A leucine on a loop of the target, a bacterial CRISPR-associated protein, lay at the heart of the site addressed by this nanobody. Glycines and acidic residues surrounded it, and nearby helices added a mixture of charged and hydrophobic side chains. All structures and binding outcomes described here were computed, and none was measured in an experiment.

The target sequence was: MSTYEIKLVSDNILKISFAAPAQNDQIVKDVNNQLKQMIENGELLGGELLKVNGPASLPVAMVIAHHVGHLYQAIACFDPKLAKYVVSIAHGDKYSIGDLIS

The starting nanobody was: QVQLVESGGGLVQAGGSLRLSCAASGFTLSTYLGYWYRQAPGKEREWVAAINKDGSNTRYADSVKGRFTISRDNAKNTVYLQMNSLKPEDTAVYYCNVRRFFRTGDSISYWGQGTQVTVSA

Backbone model:
Amino acid sequence: MSTYEIKLVSDNILKISFAAPAQNDQIVKDVNNQLKQMIENGELLGGELLKVNGPASLPVAMVIAHHVGHLYQAIACFDPKLAKYVVSIAHGDKYSIGDLIS
Amino acid sequence: QVQLVESGGGLVQAGGSLRLSCAASGFTLSTYLGYWYRQAPGKEREWVAAINKDGSNTRYADSVKGRFTISRDNAKNTVYLQMNSLKPEDTAVYYCNVRRFFRTGDSISYWGQGTQVTVSA
Repeated sequence: MSTYEIKLVSDNILKISFAAPAQNDQIVKDVNNQLKQMIENGELLGGELLKVNGPASLPVAMVIAHHVGHLYQAIACFDPKLAKYVVSIAHGDKYSIGDLIS
Repeated sequence: QVQLVESGGGLVQAGGSLRLSCAASGFTLSTYLGYWYRQAPGKEREWVAAINKDGSNTRYADSVKGRFTISRDNAKNTVYLQMNSLKPEDTAVYYCNVRRFFRTGDSISYWGQGTQVTVSA
């Protein structure tokens, strides 16, 4: 059973959640392996924007950013308090870091 | 010698069509993901389309959905972009990019030199 669930929905929303109980050292290894597989098999293909929605520890968030940060023109993470996605990584002209996206 | 060469650009009237080709030599394209980007004068390069290794999965920028189709022929070592219903705002240099990801986390990427597409009103 995996320690973290990663699912791509609507071709641009990465839904993430903690799964089987584990410490972050094991969770980040699991996340790293799952993301490598998703990229290698073309499930994470790239695009204009990837929205990331779900809970992550700082180590997990950094592993996610490492894998997807150069694959998409922009990455935005959901902030439950703002109820919006906050652009955290941006390349090109369409998005700027700090932009709020619904 | 590793090369990635785009062709098929040119001048076309609005509403017209063009087919871009991106031919690889010196390496086998079948293990690479395929991408098209474009860059208009004075703008940053923007992503247009992506295709996975066997062509079963494709993605498009919102501005081109329904008008552009990315495809590939691995036997011909080539990636294509069929551009229909062209608009003046599609005017740009179009770049082919291919990327291979390894289980180690490393990747290799190649870029072509670009082909000009000009769409007149």

Residues are numbered sequentially along each chain, without an antibody numbering scheme. In the starting model, the nanobody's CDR1 and CDR2 gathered around that leucine, target L45, while CDR3 reached the helices and the framework lay against loop residues. Each mutant was made from, and compared with, the best design up to that point, called the parent.

The first mutant was Y35→F/F101→W. Binder Y35 had hydrogen-bonded to the backbone of target L45, and binder F101 had rested against target I39 and L71. Predicted binding deteriorated sharply relative to the parent, and the complex could not be modelled reliably. Phenylalanine lacks the hydrogen-bonding hydroxyl, and tryptophan may have been too bulky, but the two effects could not be separated.

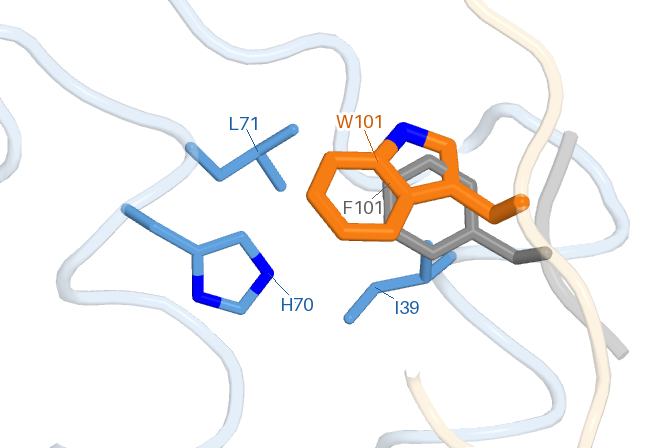
Binder F101→W is shown near target I39, H70 and L71, with the old side chain gray, the new one orange and the target residues blue. Only one of the repeated predictions is pictured each time, with dashes for its possible hydrogen bonds; the text follows the consensus of the predictions, so the two can differ.

In R99→K/R103→D, the first arginine had hydrogen-bonded to the backbone of target H70, and the second had grazed target K36 and E40. Once both mutations were in the sequence, predicted affinity was lower. The lysine kept the hydrogen bond. The aspartate lay against target K36 but close to target E40, whose backbone lost its bond to binder K53. Repulsion between the carboxylates was a plausible cause, although the lysine may also have contributed.

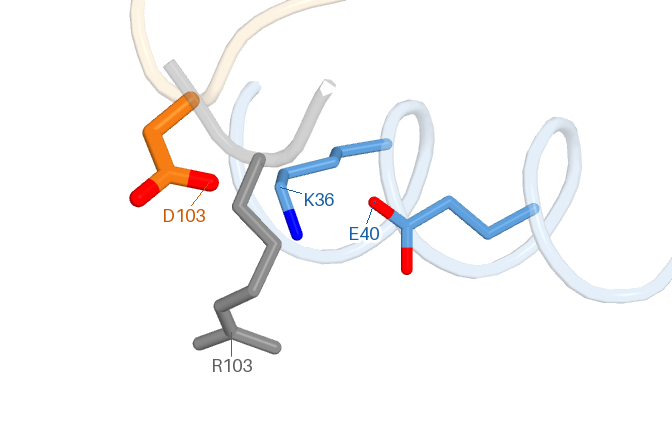
Binder R103→D is shown with target K36 and E40.

I51→E replaced a CDR2 isoleucine that only brushed target L45. In this variant, the modelled interaction with the target was weakened. The glutamate made the same marginal contact, so the contacts offered no explanation.

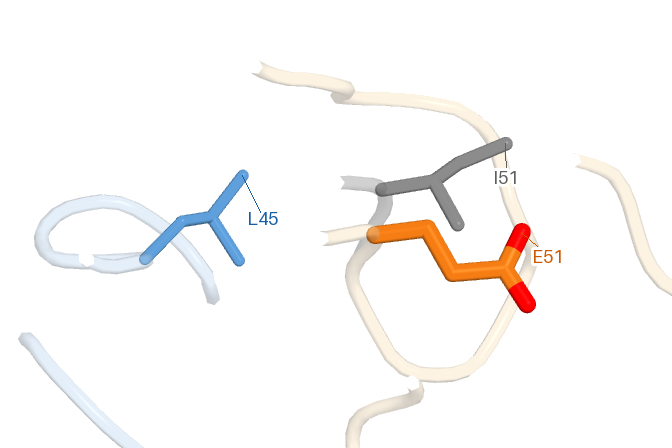
Binder I51→E is shown beside target L45.

R59→H/R99→T exchanged two arginines. Binder R59 had lain against target D11 and L45, forming a salt bridge with the aspartate, while binder R99 had held the backbone of target H70. Edited in this way, the nanobody was expected to bind far less strongly, and its position on the target became uncertain. The shorter, largely neutral replacements probably could not reproduce the arginines' polar contacts.

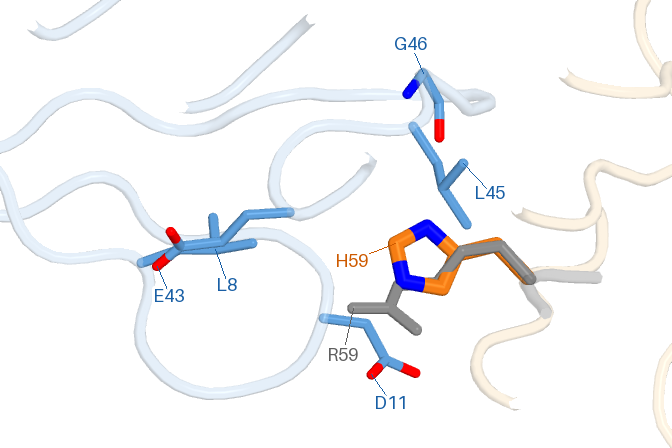
Binder R59→H is shown among target L8, D11, E43, L45 and G46.

I51→D put aspartate in place of the isoleucine at the fringe of target L45. Computed binding fell below that of the parent. The aspartate still skimmed that leucine, but packing was lost between binder A50 and target L45 and between binder E44 and target G92. Position 51 usually faces into the nanobody fold, so a charge there may have shifted its neighbours in this parent.

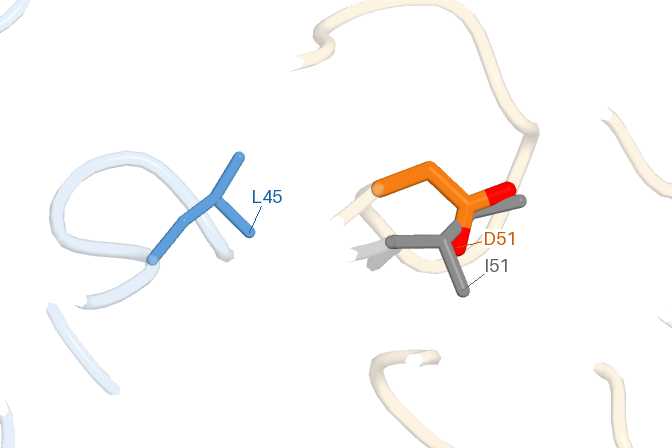
Binder I51→D is shown beside target L45.

R59→L/G105→N altered the arginine that spanned target D11 and L45, along with a CDR3 glycine lightly touching target K36. With these mutations in place, expected affinity was much lower, and no dependable arrangement of the complex emerged. Leucine can offer hydrophobic contact but no salt bridge, which may have mattered, as may the loss of the glycine's flexibility.

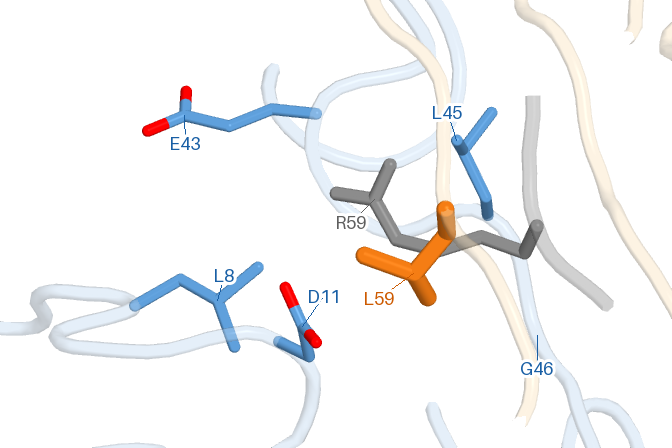
Binder R59→L is shown among target L8, D11, E43, L45 and G46.

Y35→F/R59→K/R99→L changed the binder's polar partners for the target's L45 backbone, D11 side chain and H70 backbone, respectively. In the triple mutant, the predicted interaction was greatly weakened, leaving no trustworthy contacts to inspect. Keeping a positive charge at position 59 was evidently not enough when the other two side chains could no longer form hydrogen bonds.

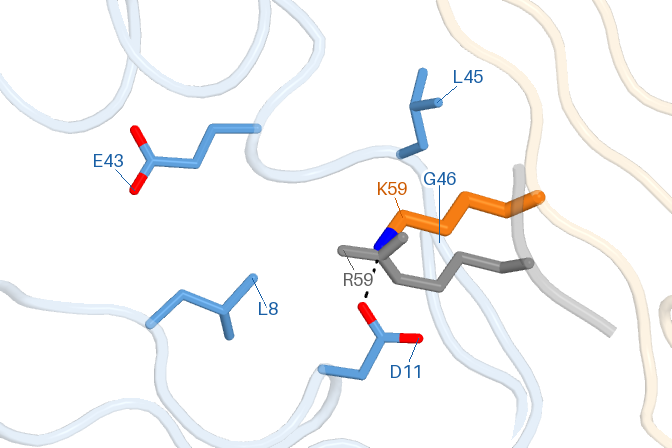
Binder R59→K is shown among target L8, D11, E43, L45 and G46.

Y35→M/K53→N/N57→R came next. The tyrosine and lysine had bonded to the backbones of target L45 and E40, respectively, and the asparagine had leaned on target L45. So altered, the binder was predicted to hold the target much less strongly, and it could not be placed with confidence. Lost backbone bonds or crowding by the new arginine could each have been responsible.

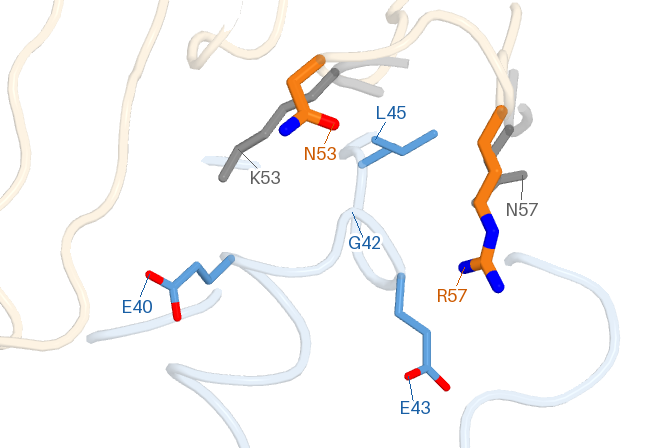
Binder N57→R and K53→N are shown with target E40, G42, E43 and L45.

A50→G/S109→E changed a CDR2 alanine that pressed on target L45 and a CDR3 serine with no persistent target contact. Predicted binding improved over the parent, and this mutant became the new parent. The glycine only grazed the leucine and the glutamate found no steady partner, but binder W47 gained contact with target G46. Removing the methyl group may have let the target loop settle against the tryptophan, although neither mutation was tested alone.

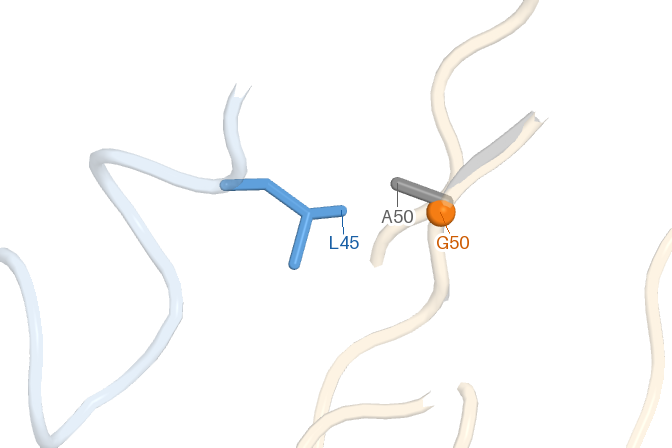
Binder A50→G is shown beside target L45.

R99→L, now on its own, removed the arginine bonded to the backbone of target H70. Once leucine was in the sequence, computed affinity was far lower, with no well-defined binding geometry. Since lysine had retained the bond, the position appeared to need a long side chain able to donate a hydrogen bond.

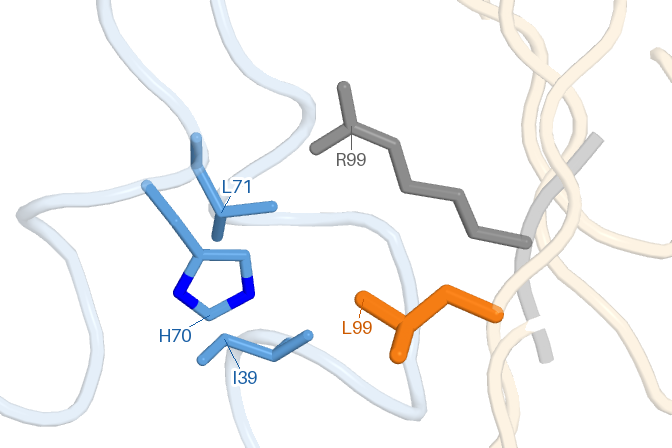
Binder R99→L is shown with target I39, H70 and L71.

Y35→M replaced the tyrosine that, in this parent, both lay against target L45 and bonded to its backbone. In the methionine variant, the modelled interaction was severely weakened and the docking became unreliable. Hydrophobicity alone seemed a poor substitute for a rigid ring that carried a hydroxyl to the target's main chain.

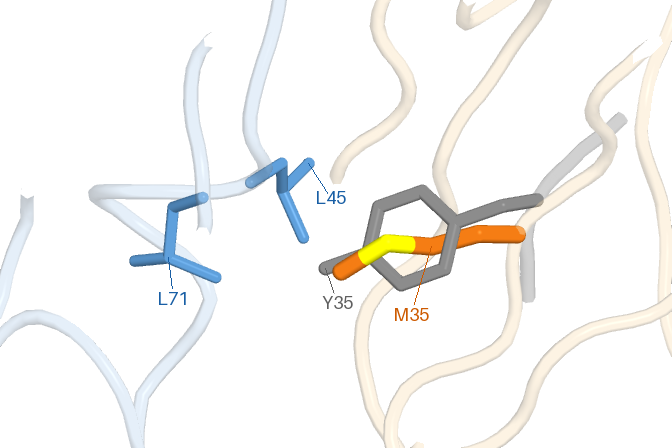
Binder Y35→M is shown with target L45 and L71.

G50→L/R59→E enlarged the glycine at the edge of target L45 and reversed the charge of the arginine paired with target D11. With these changes, the nanobody was expected to bind far less strongly, and no credible complex was obtained. The glutamate would probably have repelled the aspartate, while the new leucine may have crowded the target loop.

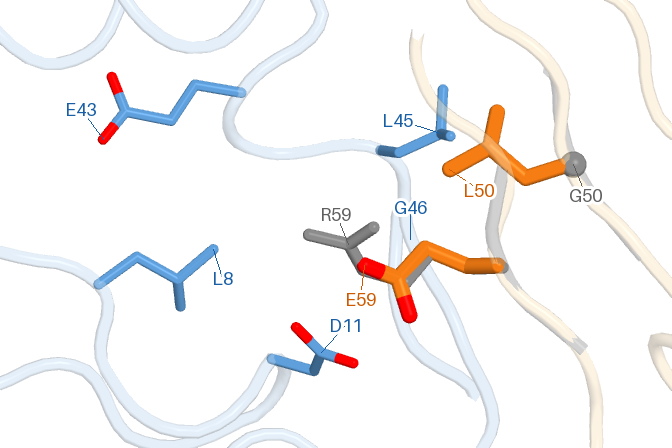
Binder R59→E and G50→L are overlaid on the parent's pose, with target L8, D11, E43, L45 and G46.

T58→I changed a CDR2 threonine in glancing contact with target L45. Modelled binding improved, and the mutation was carried forward. The isoleucine touched the target no more than the threonine had, and the only addition was a close approach of binder E46 to the like-charged target E48. These contacts did not account for the gain.

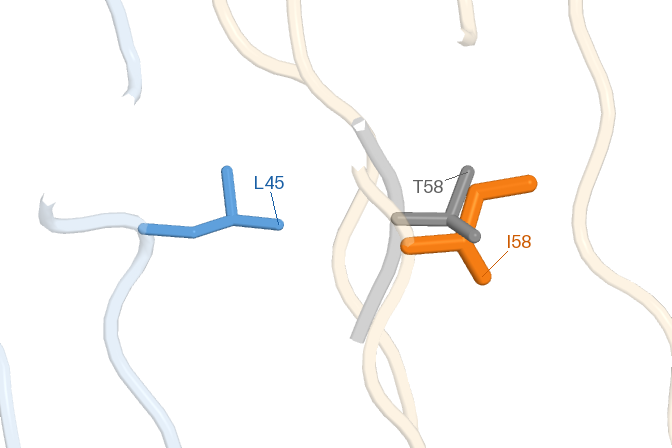
Binder T58→I is shown beside target L45.

I51→E/R99→H/T104→S involved the isoleucine bordering target L45, the arginine bonded to target H70, and a CDR3 threonine that brushed target K36. Once all three were introduced, predicted affinity was lower. The glutamate stayed peripheral and the histidine made no lasting contact. A backbone hydrogen bond to target K36 appeared at binder S104, while one that the parent made through R103 disappeared. Losing the bond at position 99 was a likely cost, though I51→E had also been unfavorable alone.

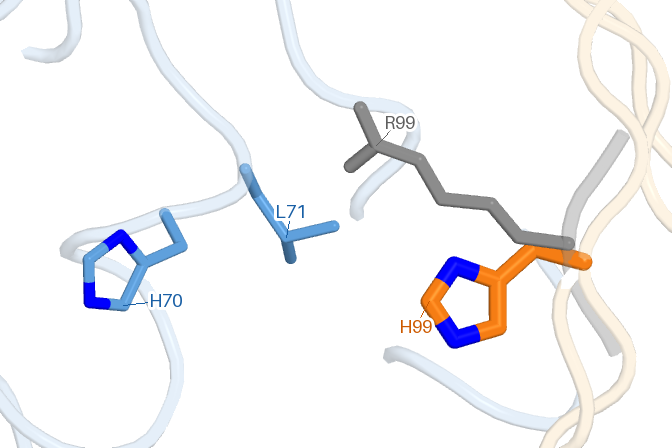
Binder R99→H is shown with target H70 and L71.

N52→E replaced a CDR2 asparagine that lightly touched target G42 and L45. In this variant, the computed interaction was greatly weakened, and the binder's placement was uncertain. A longer, negative side chain may have been hard to accommodate beside a loop bearing target E43.

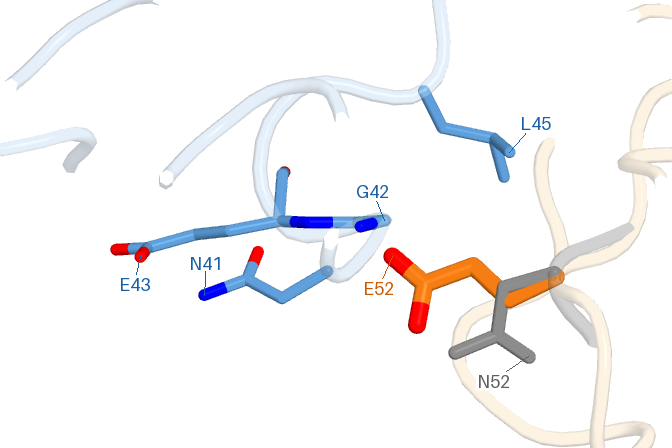
Binder N52→E is overlaid on the parent's pose, with target N41, G42, E43 and L45.

I51→L/F102→L changed residues that scarcely reached target L45 and E40, respectively. Given both leucines, the binder was predicted to bind much less strongly, and it yielded no reliable complex. Such slight contacts did not explain so large a loss; either original residue might have supported the shape of its own loop.

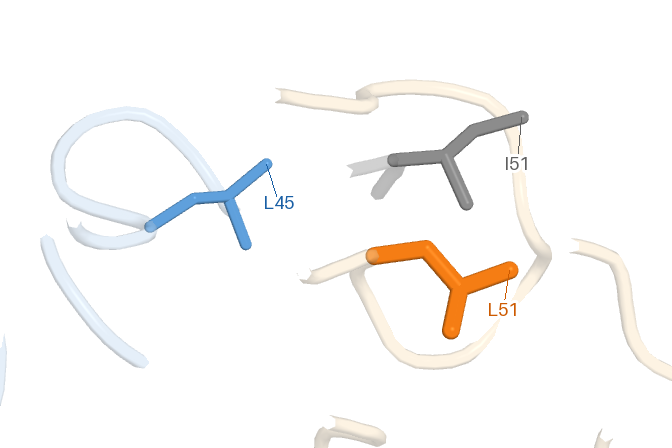
Binder I51→L is shown beside target L45.

Y35→W/R59→Y/F102→N altered the tyrosine on target L45, the arginine bridging to target D11, and the phenylalanine skirting target E40. Expected binding deteriorated steeply against the parent, and the new contacts could not be assigned. Aromatic replacements probably reproduced neither the hydroxyl's position nor the salt bridge, but the share of each mutation remained unknown.

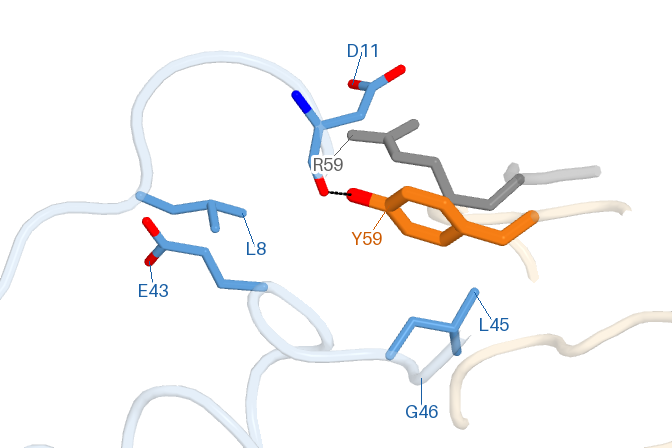
Binder R59→Y is shown among target L8, D11, E43, L45 and G46.

T104→S alone trimmed a methyl group from the threonine that brushed target K36. With serine in the sequence, predicted affinity was essentially unchanged, and the parent was retained. The serine made a backbone hydrogen bond to that lysine, which apparently brought little net benefit.

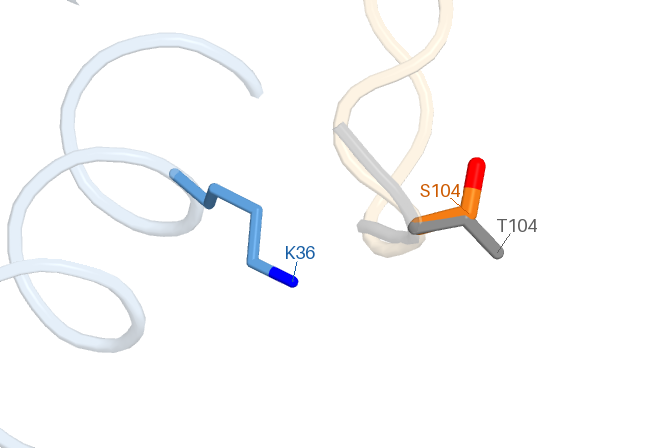
Binder T104→S is shown beside target K36.

L33→N/I51→E/T104→S replaced a CDR1 leucine resting on target L45, together with the residues at the margins of target L45 and K36. In this variant, the predicted interaction was strengthened, and all three mutations were kept. Binder N33 still lay against the target leucine, and binder E51 remained peripheral. The backbone bond to target K36 passed from binder R103 to S104, and binder E46 no longer sat close to target E48, perhaps easing repulsion. Alone, T104→S had been neutral and I51→E unfavorable in an earlier parent, so the gain may have come from L33→N or from the combination.

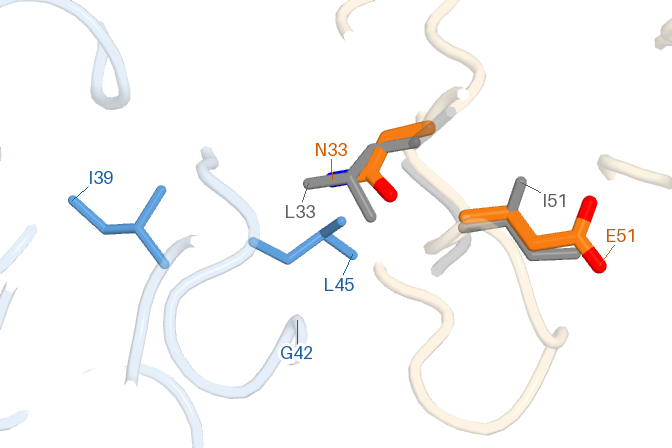
Binder L33→N and I51→E are shown with target I39, G42 and L45.

This last mutant was the best design overall, carrying L33→N/A50→G/I51→E/T58→I/T104→S/S109→E. It was predicted to bind far better than the starting nanobody, and its interface was modelled with confidence.

Its sequence was: QVQLVESGGGLVQAGGSLRLSCAASGFTLSTYNGYWYRQAPGKEREWVAGENKDGSNIRYADSVKGRFTISRDNAKNTVYLQMNSLKPEDTAVYYCNVRRFFRSGDSIEYWGQGTQVTVSA

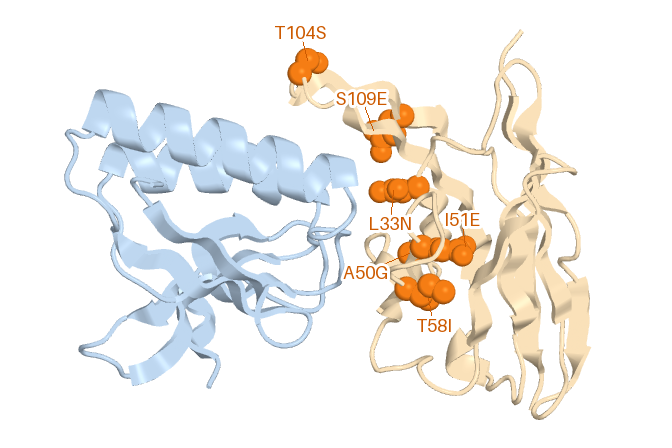
The whole final complex is shown with the target pale blue, the binder pale orange and the side chains that differ from the start as orange spheres.

The predictions favored a binder that enclosed target L45, here with N33, Y35, N57 and R59, while hydrogen-bonding to the target's backbone. Single mutations gave the clearest support for tyrosine at binder position 35 and for a long donor such as arginine at 99, reaching target H70. Arginine at 59 suited target D11, though it was only ever replaced alongside other residues. Around this core, binder W47 laid its ring on target G46, G47, E48 and Q73, binder F101 covered target I39 and L71, and binder K53 and R103 formed salt bridges with target E40.

Isoleucine was favored at binder position 58, whereas glycine at 50 and asparagine at 33 were supported only as parts of combinations. The predictions argued against removing the donors at 35 and 99 and against glutamate at 52. Less directly, they disfavored acidic residues at 59 and 103, which faced carboxylates on the target. An acid at 51 was unfavorable on its own and appeared in an improved design only with other changes.